Target, Importin 13: MSPLTPPLGVLACSLQTELLPHCGDIPRVGQVVQEDGKLLLQAVLEAIGGQSSRSLMDQFADVLFSLNKHCFALLTVWLKEVLQPPGFPSSRVSAEQKETFSQQILRERVNKRRVKEIVKEFTLLCRGLHGTEYAAEY

Starting antibody Fv: VH: EVQLVQSGAEVKKPGASVKVSCKASGYTFTDYYIYWVRQAPGQGLEWIGEIDISDDDKNFNEKFKSRATLTVDTSTSTAYLELSSLRSEDTAVYYCARIFDDNYWGQGTLVTVSS VL: DIQMTQSPSSLSASVGDRVTITCKASQNIDTSLAWFQQKPGKAPKGLIRSAYILQSGVPSRFSGSGSGTDFTLTISSLQPEDFATYYCQQSDSTVMTFGQGTKVEIK

This is the structural model for those sequences.
């Protein structure tokens, strides 16, 4: 069962989205974001690399966009740490592909539409669908 | 089956406004962006703007930003483009589309601006 | 705005020819590039998104390549139904822009 099942995952994303703008201003909020934000990122990437529905890709992109918008410095560190292990989020992606994905996400501070595209492409790579007839379904 | 059906052709005088409708069917209307593109006779494609229906977020070509209004009516699954202060160079076919994630276009609406 | 420049503006080709159309962006757009086909009197039809992903139902003779600023649409063996105008479009910016188009005509 995915850690991002709709009731729990939606609630966790809402808390992160509502708290993220305040993490630098309120020390307790900053501590919560640091403790939970990396875990949220890891869960989102795990779902991208797994079997989660295509319909969730927009929600994953919204989480990444919000993290980039509100917690850029933290996200920079978290992406490096979470993607460091080989085989995560999929054995089909190389370290170079993971670094490209990280740079693409971090670059997109205002363009939600582009973040959705980046997530869809990375999902195709993770699932071995890139260059196949099934890529167009994403 | 996904469909985007646009309102009929319009003839307008300079200085008037036009409102083109785009009725969507066959999918969850609020899950996707609607894009607006126009094409003057014999010319290429020109992006006007877009609306994320889920949160009413909009982006515009700066050329149109002061004259174009994008709205939606979720109860009828219909998107609207209104273009004001029309000029003869606004004569074009206007398209709505759902193109970023998929490949669906309306049939186009010819707007002719003449005195 | 990101300017998209297509080459050539028009070309003549025969059925069976390999056709190559290029699109150049005024700045790095990674792979945020789509290709569209349009026949006279019809709405455009998407062929390729993300520079290389073939849209559903598009024949495999179409392919796209490139990243950064230089992009190519290739038709490996031109068919009678492929005579049309082709447009590239970038989506990297919040302001999308199209190339000026490339008309492919029968020789």
């Amino acid at each position: 069962m995915s850690p991002l099942t709709p009731p729990l995952g939606v609630l966790a994303c809402s808390l992160q989205t509502e708290l993220l703008p305040h993490c630098g201003d309120i020390p307790r909020v900053g501590q919560v974001v640091q403790e939970d934000g990396k875990l949220l990122l890891q869960a989102v990437l795990e779902a991208i690399g797994g079997q989660s529905s295509r319909s969730l890709m927009d929600q994953f992109a919204d989480v990444l966009f919000s993290l980039n918008k509100h917690c850029f410095a933290l996200l920079t560190v978290w992406l490096k740490e979470v993607l460091q292990p080989p085989g995560f989020p999929s054995s089909r992606v190389s370290a170079e592909q993971k670094e490209t994905f990280s740079q693409q996400i971090l670059r997109e501070r205002v363009n939600k539409r582009r973040v959705k595209e980046i997530v869809k492409e990375f999902t195709l790579l993770c699932r071995g669908l890139h260059g196949t007839e099934y890529a167009a379904e994403y | 089956e996904v469909q985007l059906v646009q309102s009929g052709a319009e003839v307008k005088k300079p200085g008037a406004s036009v409102k083109v409708s785009c009725k969507a069917s066959g999918y969850t209307f609020t899950d996707y962006y609607i894009y607006w593109v126009r094409q003057a006779p014999g010319q290429g494609l020109e992006w006007i703007g877009e609306i994320d229906i889920s949160d009413d977020d909009k982006n515009f070509n700066e050329k149109f930003k002061s004259r174009a209004t994008l709205t939606v009516d979720t109860s009828t699954s219909t998107a609207y483009l209104e273009l004001s202060s029309l000029r003869s160079e606004d004569t074009a076919v206007y398209y709505c589309a759902r193109i970023f994630d998929d490949n669906y276009w309306g049939q186009g609406t010819l707007v002719t601006v003449s005195s | 705005d990101i300017q998209m420049t297509q080459s050539p503006s028009s070309l003549s080709a025969s059925v069976g020819d390999r056709v190559t159309i290029t699109c150049k962006a005024s700045q790095n757009i990674d792979t945020s590039l789509a290709w569209f086909q349009q026949k006279p009197g019809k709405a455009p039809k998407g062929l390729i998104r993300s520079a290389y992903i073939l849209q559903s139902g598009v024949p495999s003779r179409f392919s796209g390549s490139g990243s950064g600023t230089d992009f190519t649409l290739t038709i490996s063996s031109l068919q009678p139904e492929d005579f049309a105008t082709y447009y590239c479009q970038q989506s990297d910016s919040t302001v999308m822009t199209f190339g000026q188009g490339t008309k492919v005509e029968i020789k």

The starting design met a basic stretch of the target, comprising Arg107, Lys112, Arg113, Arg114, Lys116 and Lys120, together with Glu117, Glu121 and nearby loops. Binder residues carry the prefix H: (heavy) or L: (light), and target residues have none. Numbering runs sequentially along each chain. All structures and binding changes came from computational modelling, and none was measured.

The first variant, L:L54I+L:M96Q, replaced a leucine that grazed Ala136 and a methionine that lay against Arg113. It seemed from the prediction to bind about as strongly as the starting design, which remained the running best. L:Ile54 had no steady contact, and two backbone hydrogen bonds elsewhere were lost. L:Gln96 still rested on Arg113, suggesting that a polar chain of similar length could serve there.

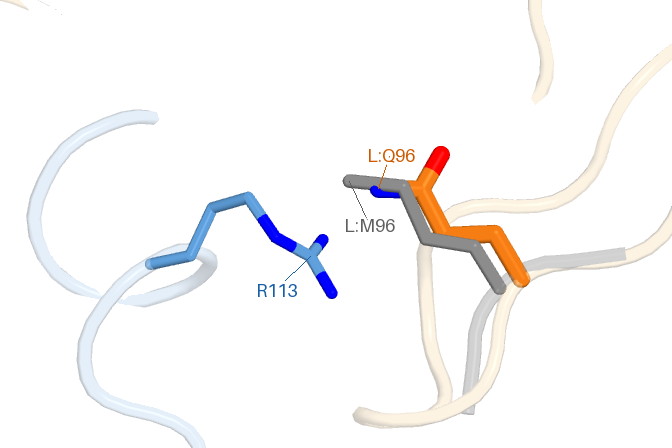
L:M96Q is shown beside Arg113, with the old side chain gray, the new one orange and the target residue blue. In every panel, a dashed line is a polar contact in that particular model; some don't hold up in repeat predictions, and the text doesn't count them.

In H:N59A+L:S91D, the original asparagine brushed Arg113, while the serine hydrogen-bonded to Glu117 and, through its backbone, to Arg113. Model output indicated greatly impaired binding, and the variant was dropped. No reliable pose emerged. A carboxylate beside Glu117 may have been repelled, although the substitutions were not tested separately.

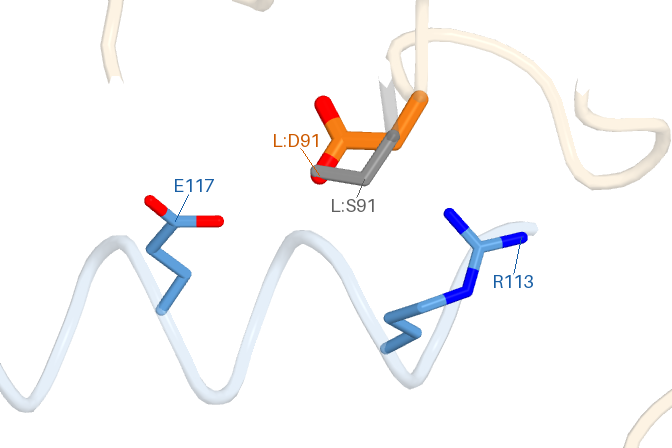
L:S91D is shown with Arg113 and Glu117.

H:E50T+L:D30E+L:S91T changed the same serine and two acids: H:Glu50, salt-bridged to Arg113, and L:Asp30, bridged to Arg107 and Arg114. This sequence was predicted to bind far more loosely and was set aside. Its placement was uncertain. Removing a countercharge for Arg113 was a plausible cost, as were the longer acid and the branched threonine.

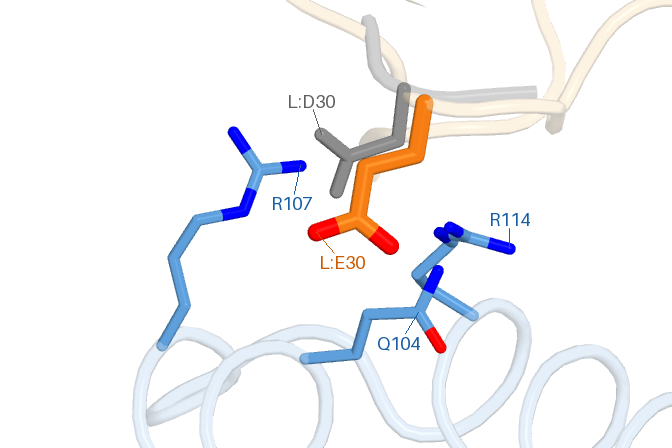
L:D30E is laid onto the earlier design's pose, near Gln104, Arg107 and Arg114.

L:D30K+L:R49Y reversed the charge facing Arg107 and Arg114 and replaced a framework arginine that hydrogen-bonded to the backbone of Ala135 and Tyr138. In the model, it seemed to bind much less strongly than the running best and was not kept. No dependable contacts could be assigned, but a lysine facing two arginines would probably turn attraction into repulsion.

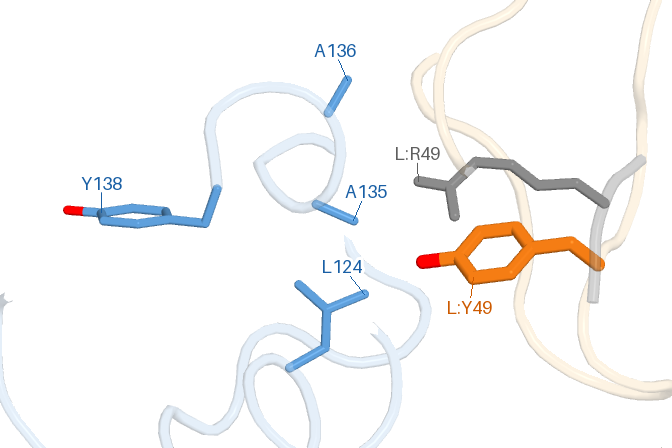
L:R49Y is shown with Leu124, Ala135, Ala136 and Tyr138.

L:S32D+L:R49T+L:T94H again replaced that arginine. L:Ser32 had hydrogen-bonded to Arg114 and Glu117, while L:Thr94 lay against Val110 and Asn111 and bonded through its backbone to Arg113. The model reported severely impaired binding, leaving the running best unchanged. The pose was unresolved. Aspartate may have repelled Glu117, and threonine probably lacked the arginine's reach.

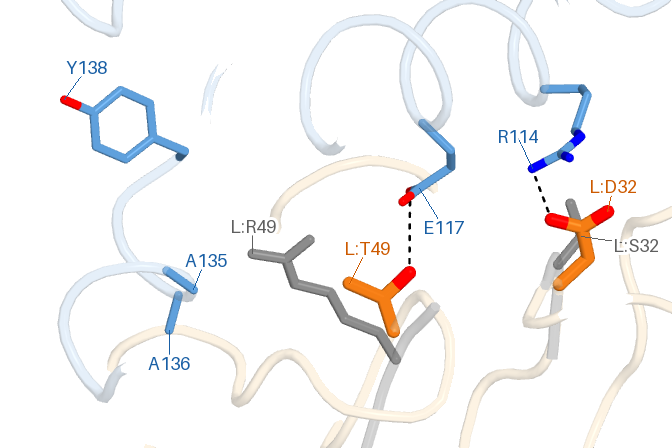
L:S32D and L:R49T are shown with Arg114, Glu117, Ala135, Ala136 and Tyr138.

L:R49Y+L:S91Y put tyrosines in place of the arginine that held the target's terminal loop and the serine that met Arg113 and Glu117. The sequence was computed to bind far more loosely and was discarded. It had no well-defined pose. The ring at L:91 may have crowded a site suited to serine, or the arginine's hydrogen bonds may have been needed.

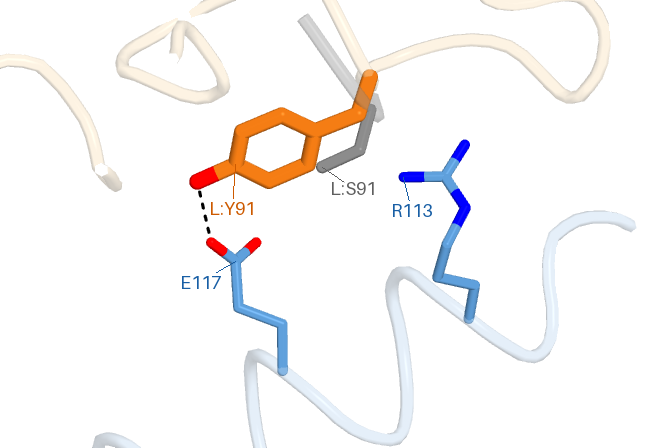
L:S91Y is shown with Arg113 and Glu117.

H:S54K+L:T94I replaced a serine with no steady target contact and the threonine beside Val110, Asn111 and Arg113. It seemed, by prediction, to bind more strongly and became the running best. H:Lys54 grazed Asp62, and L:Ile94 kept the threonine's contacts. Weak charge attraction or a more hydrophobic surface against Val110 could have helped, but neither was isolated.

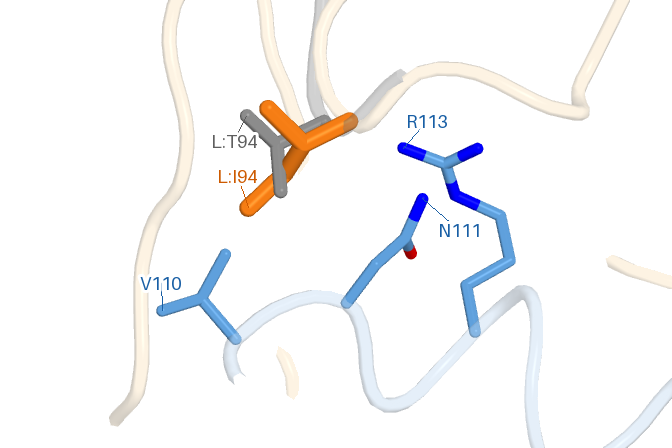
L:T94I is shown with Val110, Asn111 and Arg113.

On that background, H:Y35E+H:D52G+L:S32K altered a tyrosine resting on Arg113, an aspartate paired with Lys112 and the serine bonded to Arg114 and Glu117. Model output showed greatly impaired binding, and the variant was dropped. No trustworthy pose was found. Glycine could not supply the salt bridge, and lysine may have brought too much bulk and positive charge near Arg114.

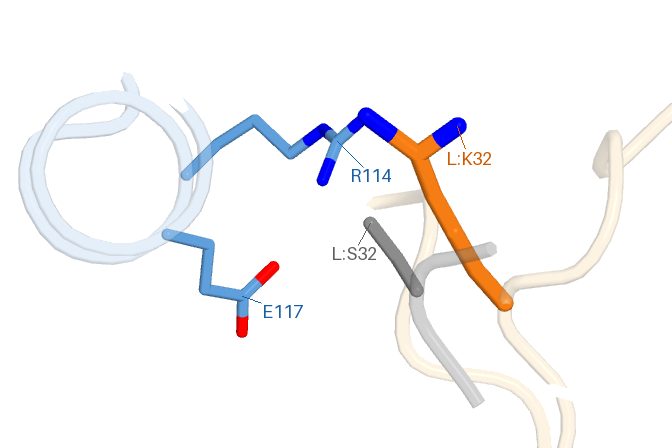
L:S32K is shown with Arg114 and Glu117.

H:D101E+L:S32A+L:D92K changed the same serine and two aspartates. H:Asp101, initially paired with Lys120, now had no steady contact. L:Asp92 bridged to Arg107 and Arg114 but lay near the like-charged Glu108. The sequence was predicted to bind more tightly and became the running best. L:Lys92 paired with Glu108 and kept a backbone bond to Asn111, despite lying near Arg107. L:Ala32 rested on Arg114, and H:Glu101 had no steady partner. Pairing with Glu108 and compact packing at L:32 may together have outweighed the lost polar contacts.

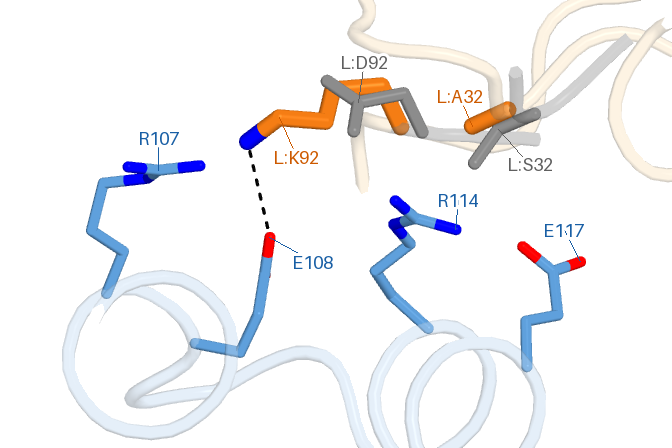
L:D92K and L:S32A are shown with Arg107, Glu108, Arg114 and Glu117.

H:D55W+L:A32D replaced an aspartate salt-bridged to Lys112 and the alanine against Arg114. In the model, it seemed to bind far less strongly than the running best and was set aside. Its pose was uncertain. Tryptophan removed a countercharge, and an acid at L:32 may again have conflicted with Glu117 despite the neighbouring arginine.

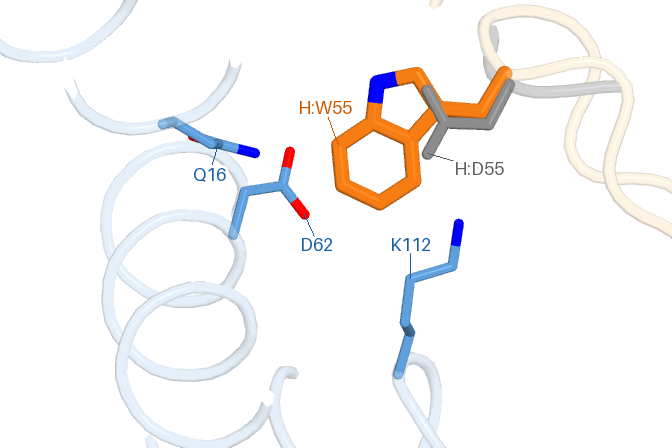
H:D55W is laid onto the earlier design's pose, near Gln16, Asp62 and Lys112.

H:D55P+L:D30Y+L:S91L replaced the acid paired with Lys112, the acid paired with Arg107 and Arg114, and the serine bonded to Arg113 and Glu117. The model returned severely impaired binding, so the running best stood. No reliable complex was obtained. The loss of two acids facing a basic surface, along with the serine hydroxyl, offered a likely explanation.

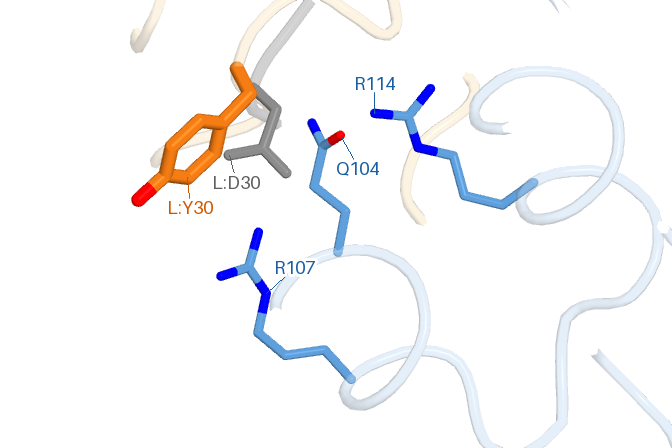
L:D30Y is laid onto the earlier design's pose, near Gln104, Arg107 and Arg114.

H:Y35Q+H:N103S changed two residues that had no steady target contact in the running best. The sequence was predicted to bind more tightly and was carried forward. H:Gln35 only brushed Arg113 and H:Ser103 had no steady partner, but the pose shifted. H:Asp31 gained contacts with Arg54 and Ser55, and H:Tyr32 settled against Arg54. Meanwhile, H:Asp52 and H:Asp57 lost their bridges to Lys112, and H:Phe100 left Arg113. The benefit was therefore probably indirect, arising from how the heavy-chain loops sat.

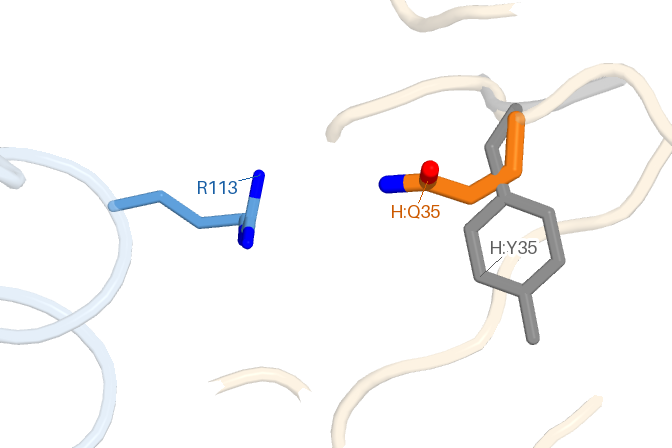
H:Y35Q is shown near Arg113, with the old binder laid onto the new pose.

In H:Y32F+H:E101D+L:I53T, the original tyrosine lay on Arg54 and hydrogen-bonded to the Ala136 backbone, the glutamate now bridged to Arg54, and the isoleucine touched His130. By prediction, the variant seemed to bind much less strongly than the running best and was not kept. Each new residue retained its Arg54 or His130 contact, but the Ala136 bond disappeared. So did the bond from H:Asp31 to Arg54 and the contacts of H:Phe100 and L:Ser50 with Glu121. The missing hydroxyl or the shorter acid may have unsettled neighbouring interactions.

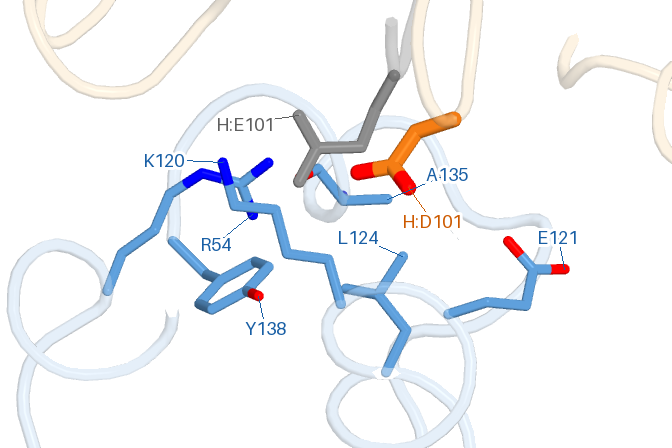
H:E101D is shown with Arg54, Lys120, Glu121, Leu124, Ala135 and Tyr138.

H:Y32L+H:R98Q replaced the same tyrosine and an arginine that grazed Ala136. Model output indicated impaired binding, and the variant was dropped. Neither new residue held a steady contact. The pose shifted, restoring bridges to Lys112 and packing on Arg113 while losing the H:Asp31 contacts and the bridge from H:Asp52 to Lys116. This suggested that the tyrosine helped hold the arrangement around Arg54.

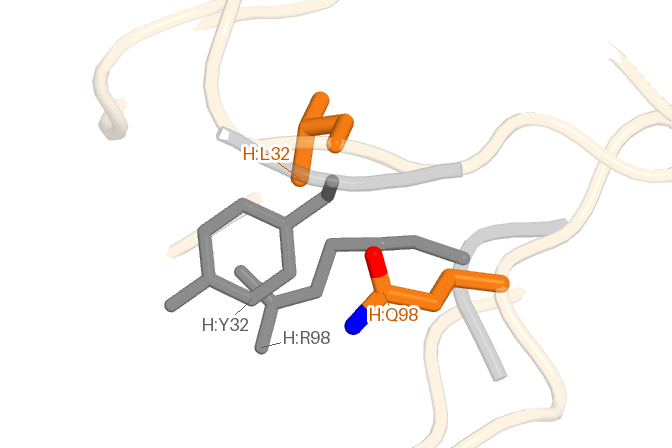
H:Y32L and H:R98Q are shown with the old binder laid onto the new pose and no target residue close enough to draw.

L:A32Y+L:S56T enlarged the alanine against Arg114 and a serine that lightly touched Thr132 and Glu133. The sequence was computed to bind more loosely and was discarded. L:Tyr32 still lay on Arg114, and L:Thr56 brushed Gly131 and Glu133. Hydrogen bonds to Arg54, Glu117 and Glu121 were lost elsewhere, while H:Asp31 gained one to Lys120 but approached the like-charged Asp58. The larger ring may have displaced nearby contacts.

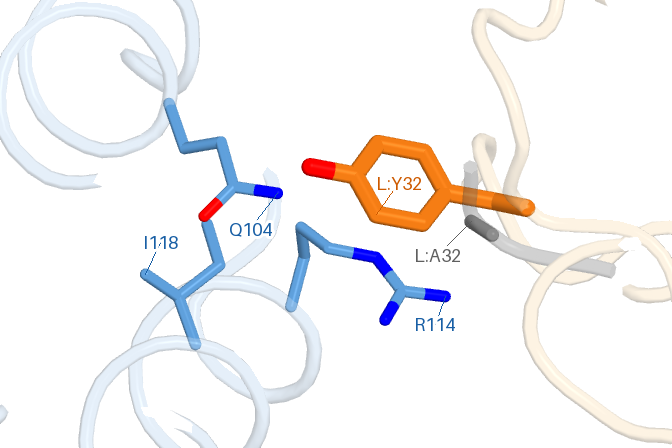
L:A32Y is shown with Gln104, Arg114 and Ile118.

The best design overall carried H:Y35Q+H:S54K+H:D101E+H:N103S+L:S32A+L:D92K+L:T94I. It was predicted to bind far more strongly than the start, with a confidently modelled interface.

Final sequence: VH: EVQLVQSGAEVKKPGASVKVSCKASGYTFTDYYIQWVRQAPGQGLEWIGEIDIKDDDKNFNEKFKSRATLTVDTSTSTAYLELSSLRSEDTAVYYCARIFEDSYWGQGTLVTVSS VL: DIQMTQSPSSLSASVGDRVTITCKASQNIDTALAWFQQKPGKAPKGLIRSAYILQSGVPSRFSGSGSGTDFTLTISSLQPEDFATYYCQQSKSIVMTFGQGTKVEIK

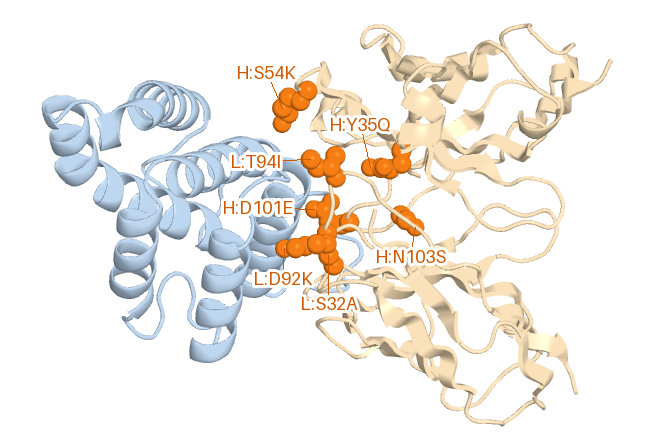
The final complex is shown with the target pale blue, the binder pale orange and the side chains that differ from the start as orange spheres.

The predictions favored acids facing the target's basic residues: H:Glu50 at Arg113, H:Asp52 and H:Asp55 at Lys116, H:Glu101 at Arg54 and L:Asp30 at Arg107. Positive charge suited positions with an acidic partner, as with H:Lys54 at Asp58, L:Lys92 at Glu108 and L:Arg49 at Glu121. The backbone from L:91 to L:94 held Asn111 and Arg113, with H:Tyr33 and L:Met96 also lying against Arg113, although glutamine was tolerated at L:96. Small, neutral side chains were favored at L:32 and L:91, with serine at the latter bonding to Glu117. Aromatic rings served at H:Tyr32, between Arg54 and Ala136, and at H:Phe100, along Glu117, Lys120 and Glu121.

Because substitutions always came in groups, these preferences remained inferences. Within that limit, the predictions argued against charge or bulk at L:32, against replacing L:Ser91, L:Asp30, L:Arg49 or H:Tyr32, and against stripping acids from the second heavy-chain loop.